Side-chain replacements in a nanobody against an RRM domain

The target was the RRM domain of human U1 small nuclear ribonucleoprotein A.

Target sequence: HTIYINNLNEKIKKDELKKSLYAIFSQFGQILDILVSRSLKMRGQAFVIFKEVSSATNALRSMQGFPFYDKPMRIQYAKT

Starting nanobody, numbered sequentially like the target: QVQLVESGGGLVQAGGSLRLSCAASRYIPGVIYMAWFRRAPGKEREFVAAIRASGGSTYYADSVKGRFTISRDHAKNTVSLQMNSLRPEDTAVYYCAIQALRGGSVSSVPIIYWGQGTRVTVSA

In silico complex, binder last:
């Protein structure tokens, strides 16, 4: 029930990125948490944790490639 | 109450073309993106294409790149989707979507207006 998003705009501050991701993805169901790191390894990436697996599936399929801060989102199911 | 109305759907043979159009029933302030999504039978709705209201940058799902072109008529504030080289896999209900800031305010959460959809059937 977690999606992984990359190709995010790295110039967006952590708090703004979390708020904007919540605004876009909350339409698919309850969000338990959004994880964002600006470390070199993790920047441009985020995890969105949904309560329901169906919400994660709908989010991934619906928003694949949709522009977010002018960069198309690349969305996958979270590994592990 | 804003309504988005799609047109241009229909039945077409594989390899053919269709052009979809979408108009809003009234002015929408604060538009960020105009977009097309589609829902194939038995599947969830998926993103197809978007065009940025300012500057006109375009974005496409990988499955439609090179075949579909999104465009905008600034004078009429309409968005169109030119669909070429259609395949049976493109069969879906196509939905117009407009992402805008609520009331045009930069401080508000963006909202998405959805159309009712127009059916496209691509026969083998």
């Amino acid at each position: 029930h977690t999606i992984y998003i990359n190709n995010l705009n790295e110039k967006i501050k952590k708090d703004e990125l979390k708020k904007s991701l919540y605004a876009i993805f909350s339409q698919f169901g309850q969000i338990l948490d959004i994880l964002v790191s600006r470390s070199l390894k993790m920047r441009g990436q985020a995890f969105v944790i949904f309560k329901e697996v169906s919400s994660a599936t709908n989010a991934l399929r619906s928003m694949q490639g949709f522009p977010f801060y002018d960069k198309p989102m690349r969305i996958q199911y979270a590994k592990t | 109450q804003v309504q988005l109305v799609e047109s241009g759907g229909g039945l077409v043979q594989a390899g053919g073309s269709l052009r979809l159009s979408c108009a809003a029933s009234r002015y929408i302030p604060g538009v960020i993106y105009m977009a097309w999504f589609r829902r194939a039978p038995g599947k969830e709705r998926e993103f197809v294409a978007a065009i940025r209201a300012s500057g006109g940058s375009t974005y496409y799902a990988d499955s439609v790149k090179g075949r579909f072109t999104i465009s905008r008529d600034h004078a009429k504030n309409t968005v169109s989707l030119q669909m070429n080289s259609l395949r049976p896999e493109d069969t879906a209900v196509y939905y117009c979507a407009i992402q805008a800031l609520r009331g045009g305010s930069v401080s508000s959460v963006p909202i998405i207006y959805w159309g009712q959809g127009t059916r496209v059937t691509v026969s083998a």

All structures and binding outcomes described here were computed, not measured.

The first variant was P29R+V109P+P110I. In the binder's CDR3, V109 lay against target A23 and P110 grazed it, while P29 in CDR1 had no lasting contact. Predicted affinity was essentially unchanged, and the starting design was retained. The variant could not be placed reliably on the target, so its contacts offered no explanation.

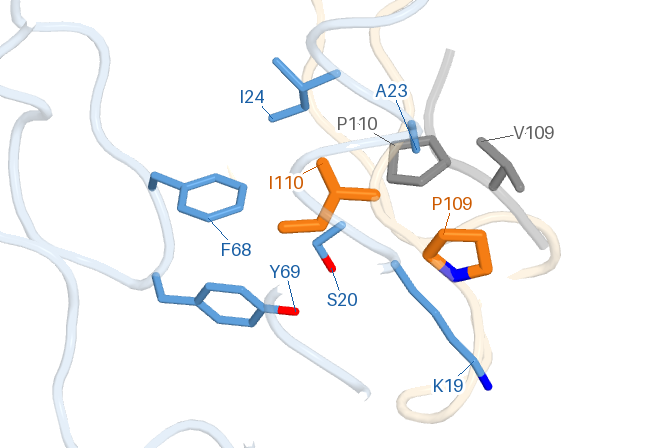
P110I and V109P near target S20, A23, I24 and F68, with old side chains gray, new ones orange and target residues blue. Throughout, dashed lines are the polar contacts of just the one model drawn; the text follows the consensus of the predictions, so the two can differ.

Y59V+P110Y+I112S changed binder Y59 in CDR2, which rested on target P67 and P72 and hydrogen-bonded to the D70 backbone, along with P110 and I112, which brushed target A23 and Q27, respectively. It ranked about level with the start and was not kept. In a shifted pose, V59 still met both prolines and Y110 reached target A23 and I24, but binder F37 left target M63. Gains and losses may have cancelled.

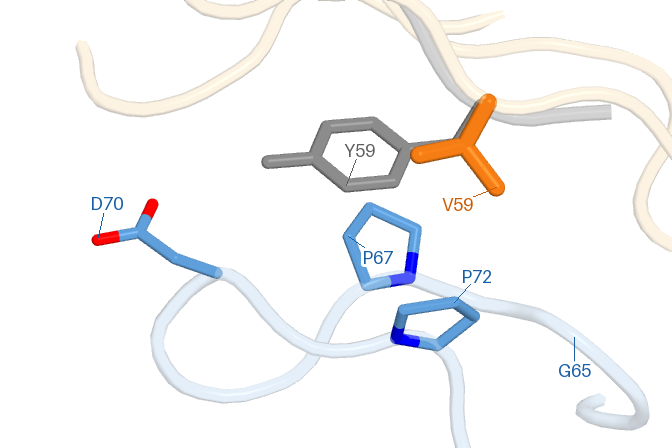
Y59V with target G65, P67, D70 and P72.

S108R+P110I+I112L altered CDR3, where S108 had no regular partner and P110 and I112 only skimmed target A23 and Q27. Predicted affinity increased greatly, making this the best design so far. R108 lay against target E16, and its backbone hydrogen-bonded to Y69. I110 nestled against target I24, F68 and Y69 and made a backbone hydrogen bond to S20, while L112 met target I24 and F66. Covering this hydrophobic patch probably helped, as may the backbone NH that proline lacks, but no single replacement could be credited.

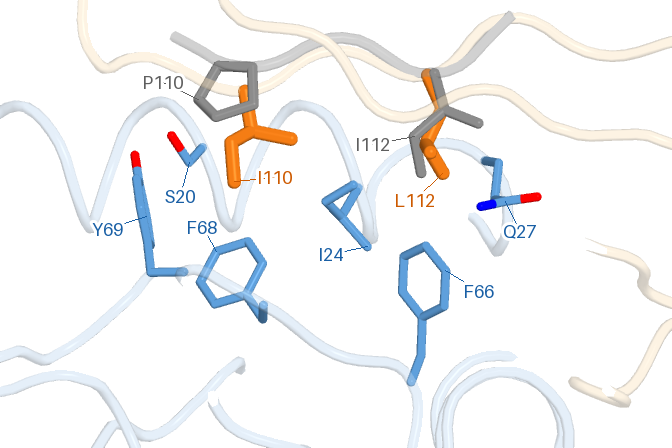
P110I and I112L near target I24, F66, F68 and Y69, with the old binder laid onto the new pose.

In V106G+R108G, binder V106 had no persistent contact, whereas R108 touched target E16 and bonded through its backbone to Y69. The variant was a poorer predicted binder and was dropped. G108 made backbone hydrogen bonds to target E16 and Y69, but these apparently did not make up for losing a long, positive side chain beside the glutamate.

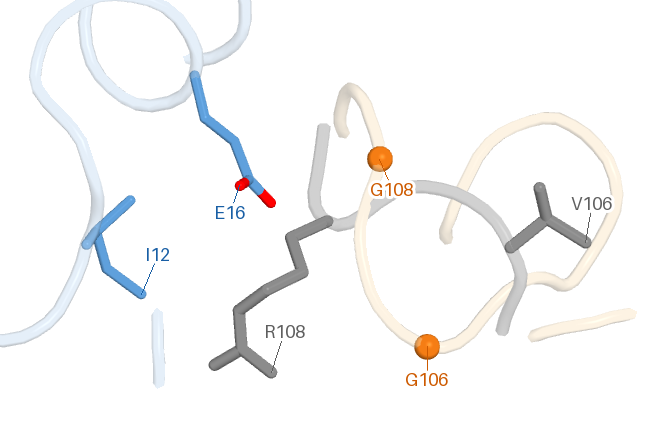
R108G and V106G with target I12 and E16.

V106G was then tried alone, removing a CDR3 side chain that had no steady partner. It ranked slightly higher and was carried forward, which pointed to R108G as the cause of the preceding loss. G106 made no lasting contact either. Binder V109 and I110 settled against target S20, while V109 left target E16 and R108 lost its bond to Y69. Glycine may have let the loop adjust a little.

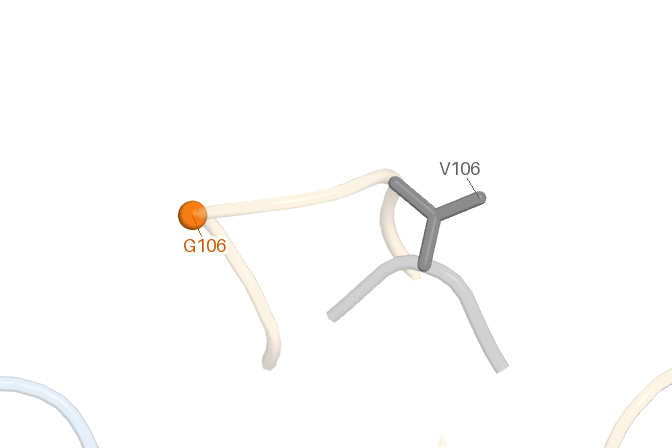
V106G, with the old binder laid onto the new pose and no target residue close enough to draw.

I32N+A50K replaced binder I32, which grazed target D70, and A50, which sat against target P67. Predicted affinity decreased sharply, and the pair was discarded. No dependable pose emerged. A long, charged lysine plausibly fitted badly where a methyl group had met the proline ring, although I32N may have contributed.

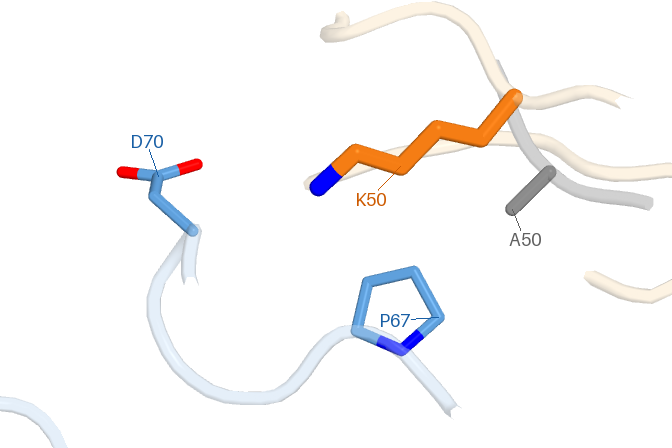
A50K with target P67 and D70.

Y33M+A50K paired the same replacement beside target P67 with a change at binder Y33, which contacted P67 and D70 and hydrogen-bonded to the latter. This variant ranked far below the best design so far and had no trustworthy pose. The shared lysine was a natural suspect, but methionine also lacks the ring and hydroxyl with which tyrosine can serve both a proline and an aspartate.

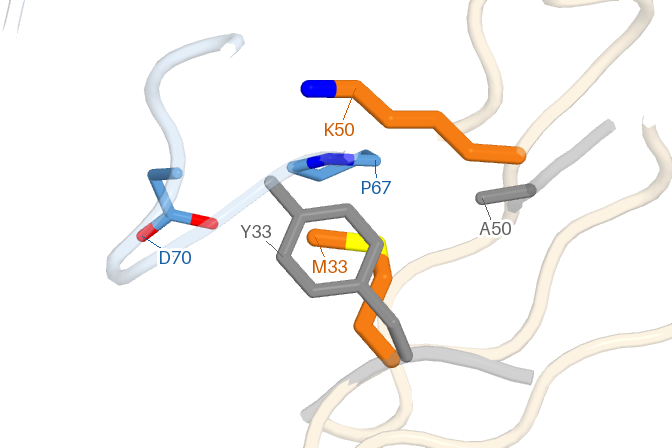
Y33M and A50K with target P67 and D70.

Y33W+A35Y+Y59M involved binder Y33, on target P67 and D70; A35, just touching target F66; and Y59, on target P67 and P72. The result was a much poorer predicted binder and was set aside. Its contacts could not be assigned with confidence. Larger rings at 33 and 35 may have crowded target F66 and P67, though this could not be separated from the change at 59.

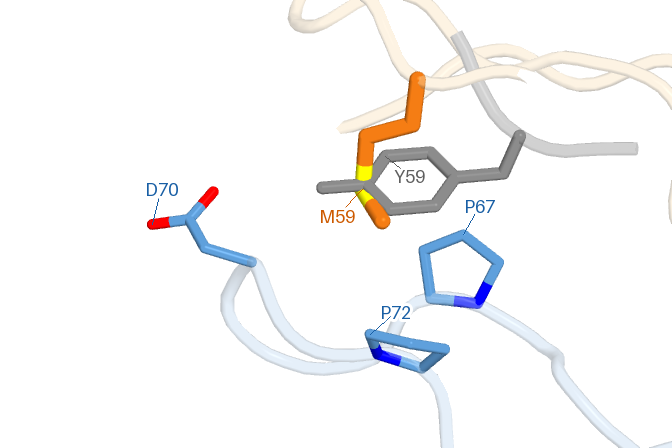
Y59M with target P67, D70 and P72.

I110T changed only the binder residue lying against target S20, I24, F68 and Y69. Predicted affinity fell steeply, so isoleucine stayed. T110 preserved the backbone hydrogen bond to S20 but lost the packing, and new backbone bonds from binder R108 did not compensate. Threonine branches like isoleucine but is shorter and polar, which suggested that this site depended on nonpolar bulk.

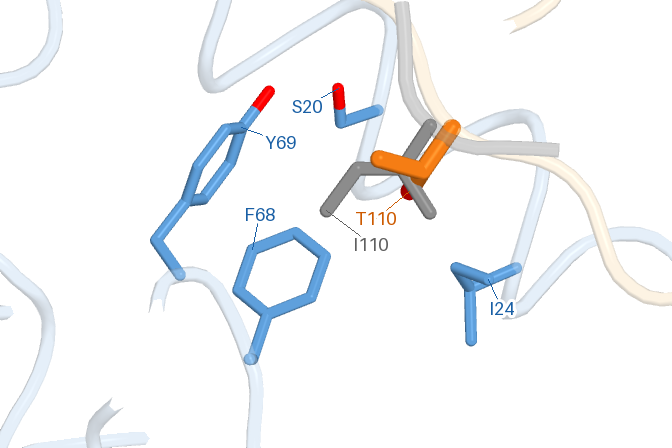
I110T with target S20, I24, F68 and Y69.

I28V+A53V altered residues in CDR1 and CDR2, neither in regular contact with the target. The variant ranked higher and became the best design so far. Neither valine engaged the target, and binder Y33 lost its packing against target D70 while keeping the hydrogen bond. The contacts did not explain the improvement.

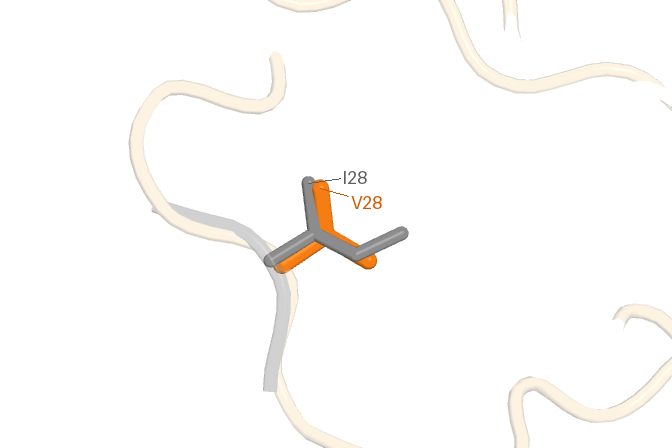
I28V, with no target residue close enough to draw.

G30N+I110L combined a change at binder G30, which had no stable contact, with an isomer of I110, the residue against target S20, I24, F68 and Y69. Predicted affinity decreased, and neither replacement was kept. L110 held on to F68, Y69 and the backbone bond but no longer packed against S20 or I24. Side-chain shape therefore seemed to matter as well as hydrophobicity, although an indirect effect of N30, which found no partner, remained possible.

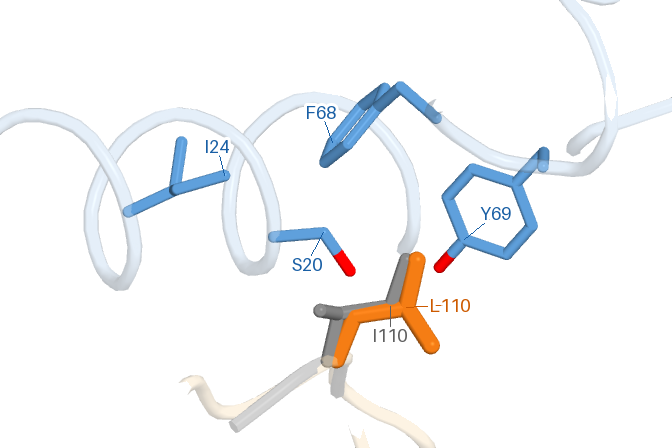
I110L with target S20, I24, F68 and Y69.

R52F+Q99F+R108G replaced three polar binder residues. R52 formed a salt bridge with target D70, R108 by now formed one with E16, and Q99 lay on target F66 while hydrogen-bonding to the P67 backbone. The variant ranked far lower and was rejected. No reliable pose was found. None of the new side chains could supply those polar interactions, a likely cost that could not be divided among them.

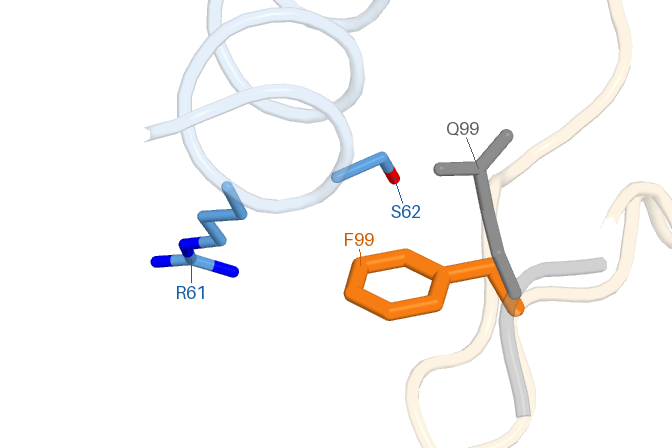
Q99F with target R61 and S62, with the old binder laid onto the new pose.

Y59L+L112H changed binder Y59, on target P67 and P72, and L112, on target I24 and F66. A large decrease in predicted affinity followed, leaving the best design so far in place. The binding arrangement was uncertain. Polar histidine may have suited I24 and F66 poorly; loss of the ring at 59 was a weaker suspect, since an earlier variant had tolerated valine there.

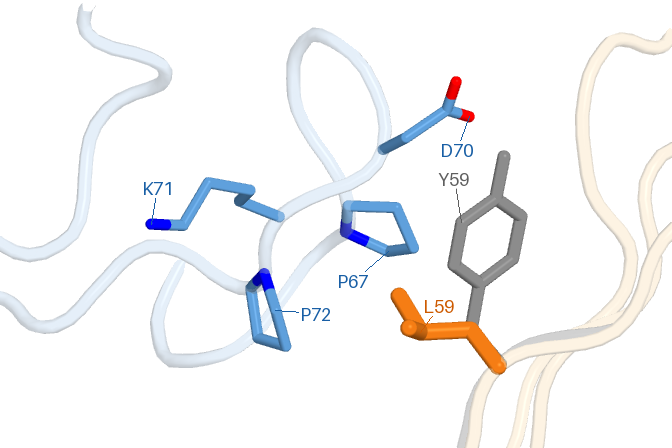
Y59L with target P67, D70, K71 and P72, with the old binder laid onto the new pose.

In Y59F+R108N+V109W, the outgoing binder residues were Y59, on target P67 and P72; R108, paired with target E16; and V109, against target K19 and S20. The ranking hardly moved, and the variant was not adopted. F59 and W109 kept the same partners, N108 only brushed E16, and binder E44 gained a salt bridge to target R61. The E16 salt bridge was thus apparently dispensable here, perhaps because other changes offset its loss.

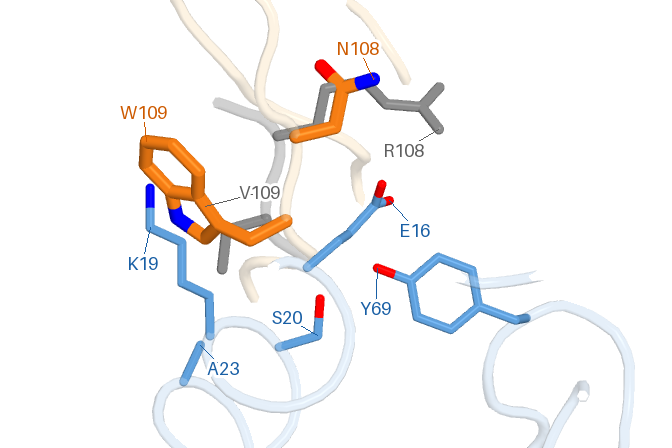
V109W and R108N with target E16, K19, S20, A23 and Y69.

Y59V+L101R+L112N replaced binder Y59, on target P67 and P72; L101, lightly touching target E16 and Y69; and L112, on target I24 and F66. It was a far poorer predicted binder and went no further. Although no credible pose was obtained, the result again fitted a cost for trading leucine at 112 for a polar residue, without clearing the other replacements.

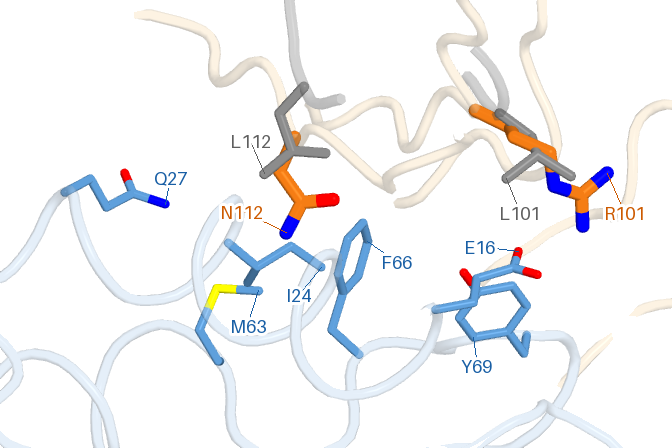
L112N and L101R with target E16, I24, F66 and Y69.

G30N+G103L+R108G exchanged two binder glycines that lacked steady contacts, together with the arginine paired with target E16. It ranked lower and was not carried forward. N30 and L103 found no lasting partners, and G108 merely skimmed target E16, S20 and Y69. The lost arginine contact was a plausible cause, consistent with the earlier glycine at 108.

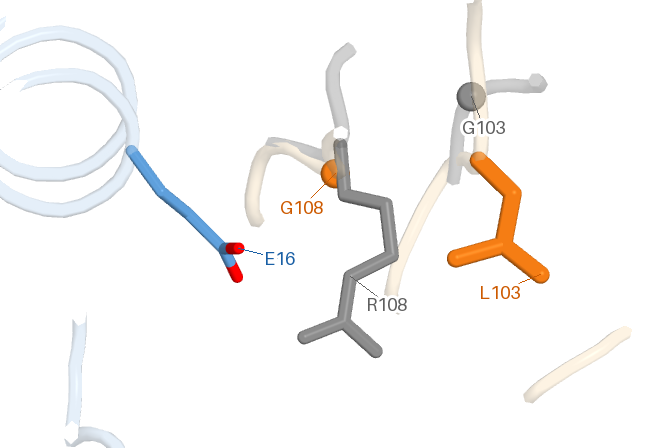
R108G and G103L with target E16.

V28I+R108S+I110A reverted binder V28, which had no regular contact, and changed R108, on target E16, and I110, on target S20, I24, F68 and Y69. Predicted affinity decreased greatly, and the variant was dropped. I28 made no steady contact, S108 touched the target only lightly, and A110 retained just the backbone bond to S20. Alanine was probably too short to reach the hydrophobic patch, with the lost salt bridge perhaps adding to the cost.

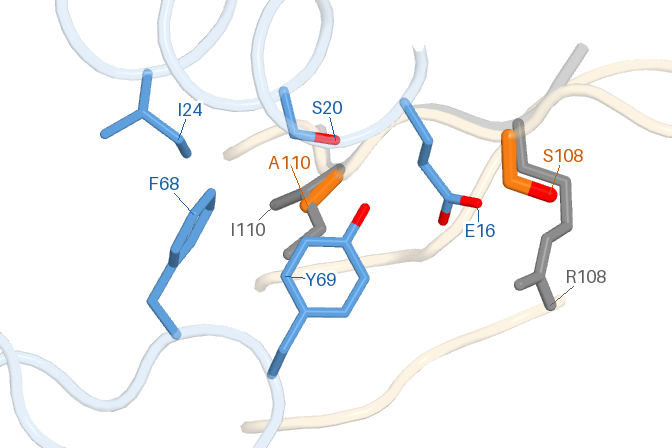
I110A and R108S with target E16, S20, I24, F68 and Y69.

R108S+I110P again replaced the binder arginine at target E16 and the isoleucine that covered target I24, F68 and Y69 and bonded to S20. This variant ranked far below the best design so far. S108 made only glancing contacts, P110 had no lasting ones, and binder Q99 lost its bond to the target P67 backbone. Proline restricts the chain and cannot donate a backbone hydrogen bond, which may explain why even the link to S20 disappeared.

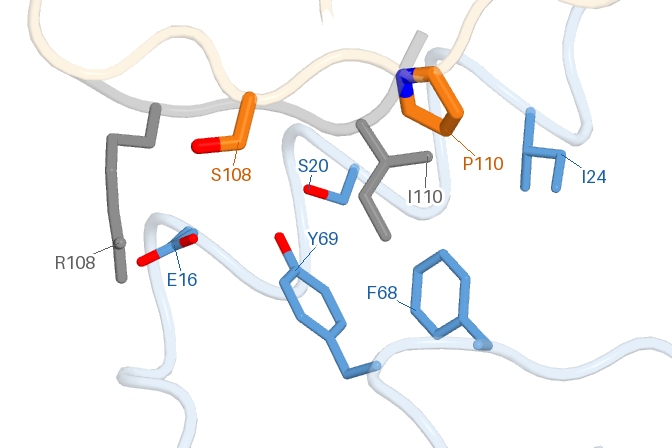
I110P and R108S with target E16, S20, I24, F68 and Y69.

The best design overall carried I28V+A53V+V106G+S108R+P110I+I112L. It was a far better predicted binder than the starting nanobody, and its interface was modelled with moderate confidence.

Final sequence: QVQLVESGGGLVQAGGSLRLSCAASRYVPGVIYMAWFRRAPGKEREFVAAIRVSGGSTYYADSVKGRFTISRDHAKNTVSLQMNSLRPEDTAVYYCAIQALRGGSGSRVIILYWGQGTRVTVSA

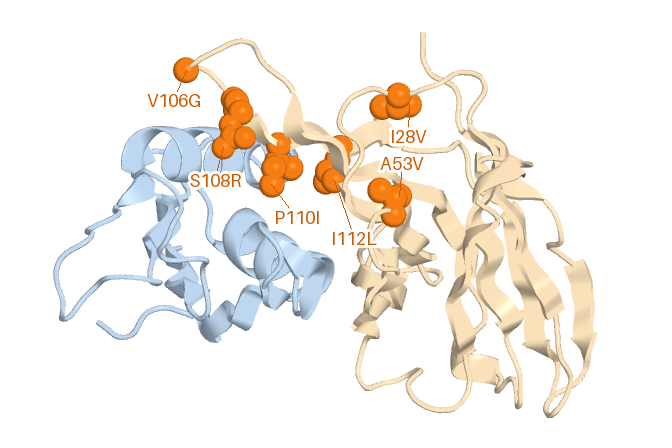
The whole final complex, with the target pale blue, the binder pale orange and side chains that differ from the start as orange spheres.

The predictions favored a CDR3 that covered the target's hydrophobic patch of I24, F66, F68 and Y69, with isoleucine at binder position 110 and leucine at 112. The evidence was clearest at 110, where threonine alone was very costly, although isoleucine brought no gain when introduced with P29R+V109P. Once the patch was covered, variants with alanine, proline or even leucine at 110, or a polar residue at 112, ranked lower. Beside target E16, arginine at 108 was preferred to glycine, though asparagine was tolerated in a variant that also had tryptophan at 109.

Elsewhere, the favored design kept binder Y33 and a small A50 against target P67, R52 paired with target D70, and Q99 on target F66 and the P67 backbone. Combinations that placed lysine at 50, enlarged 33 and 35, or put phenylalanine at 52 and 99 were strongly disfavored, whereas valine or phenylalanine at 59 could still cover target P67 and P72. Framework residues F37, E44, R45 and F47 completed the modelled interface along target N58, S62, M63 and G65 to P67, but were never varied, so their preferences remained untested.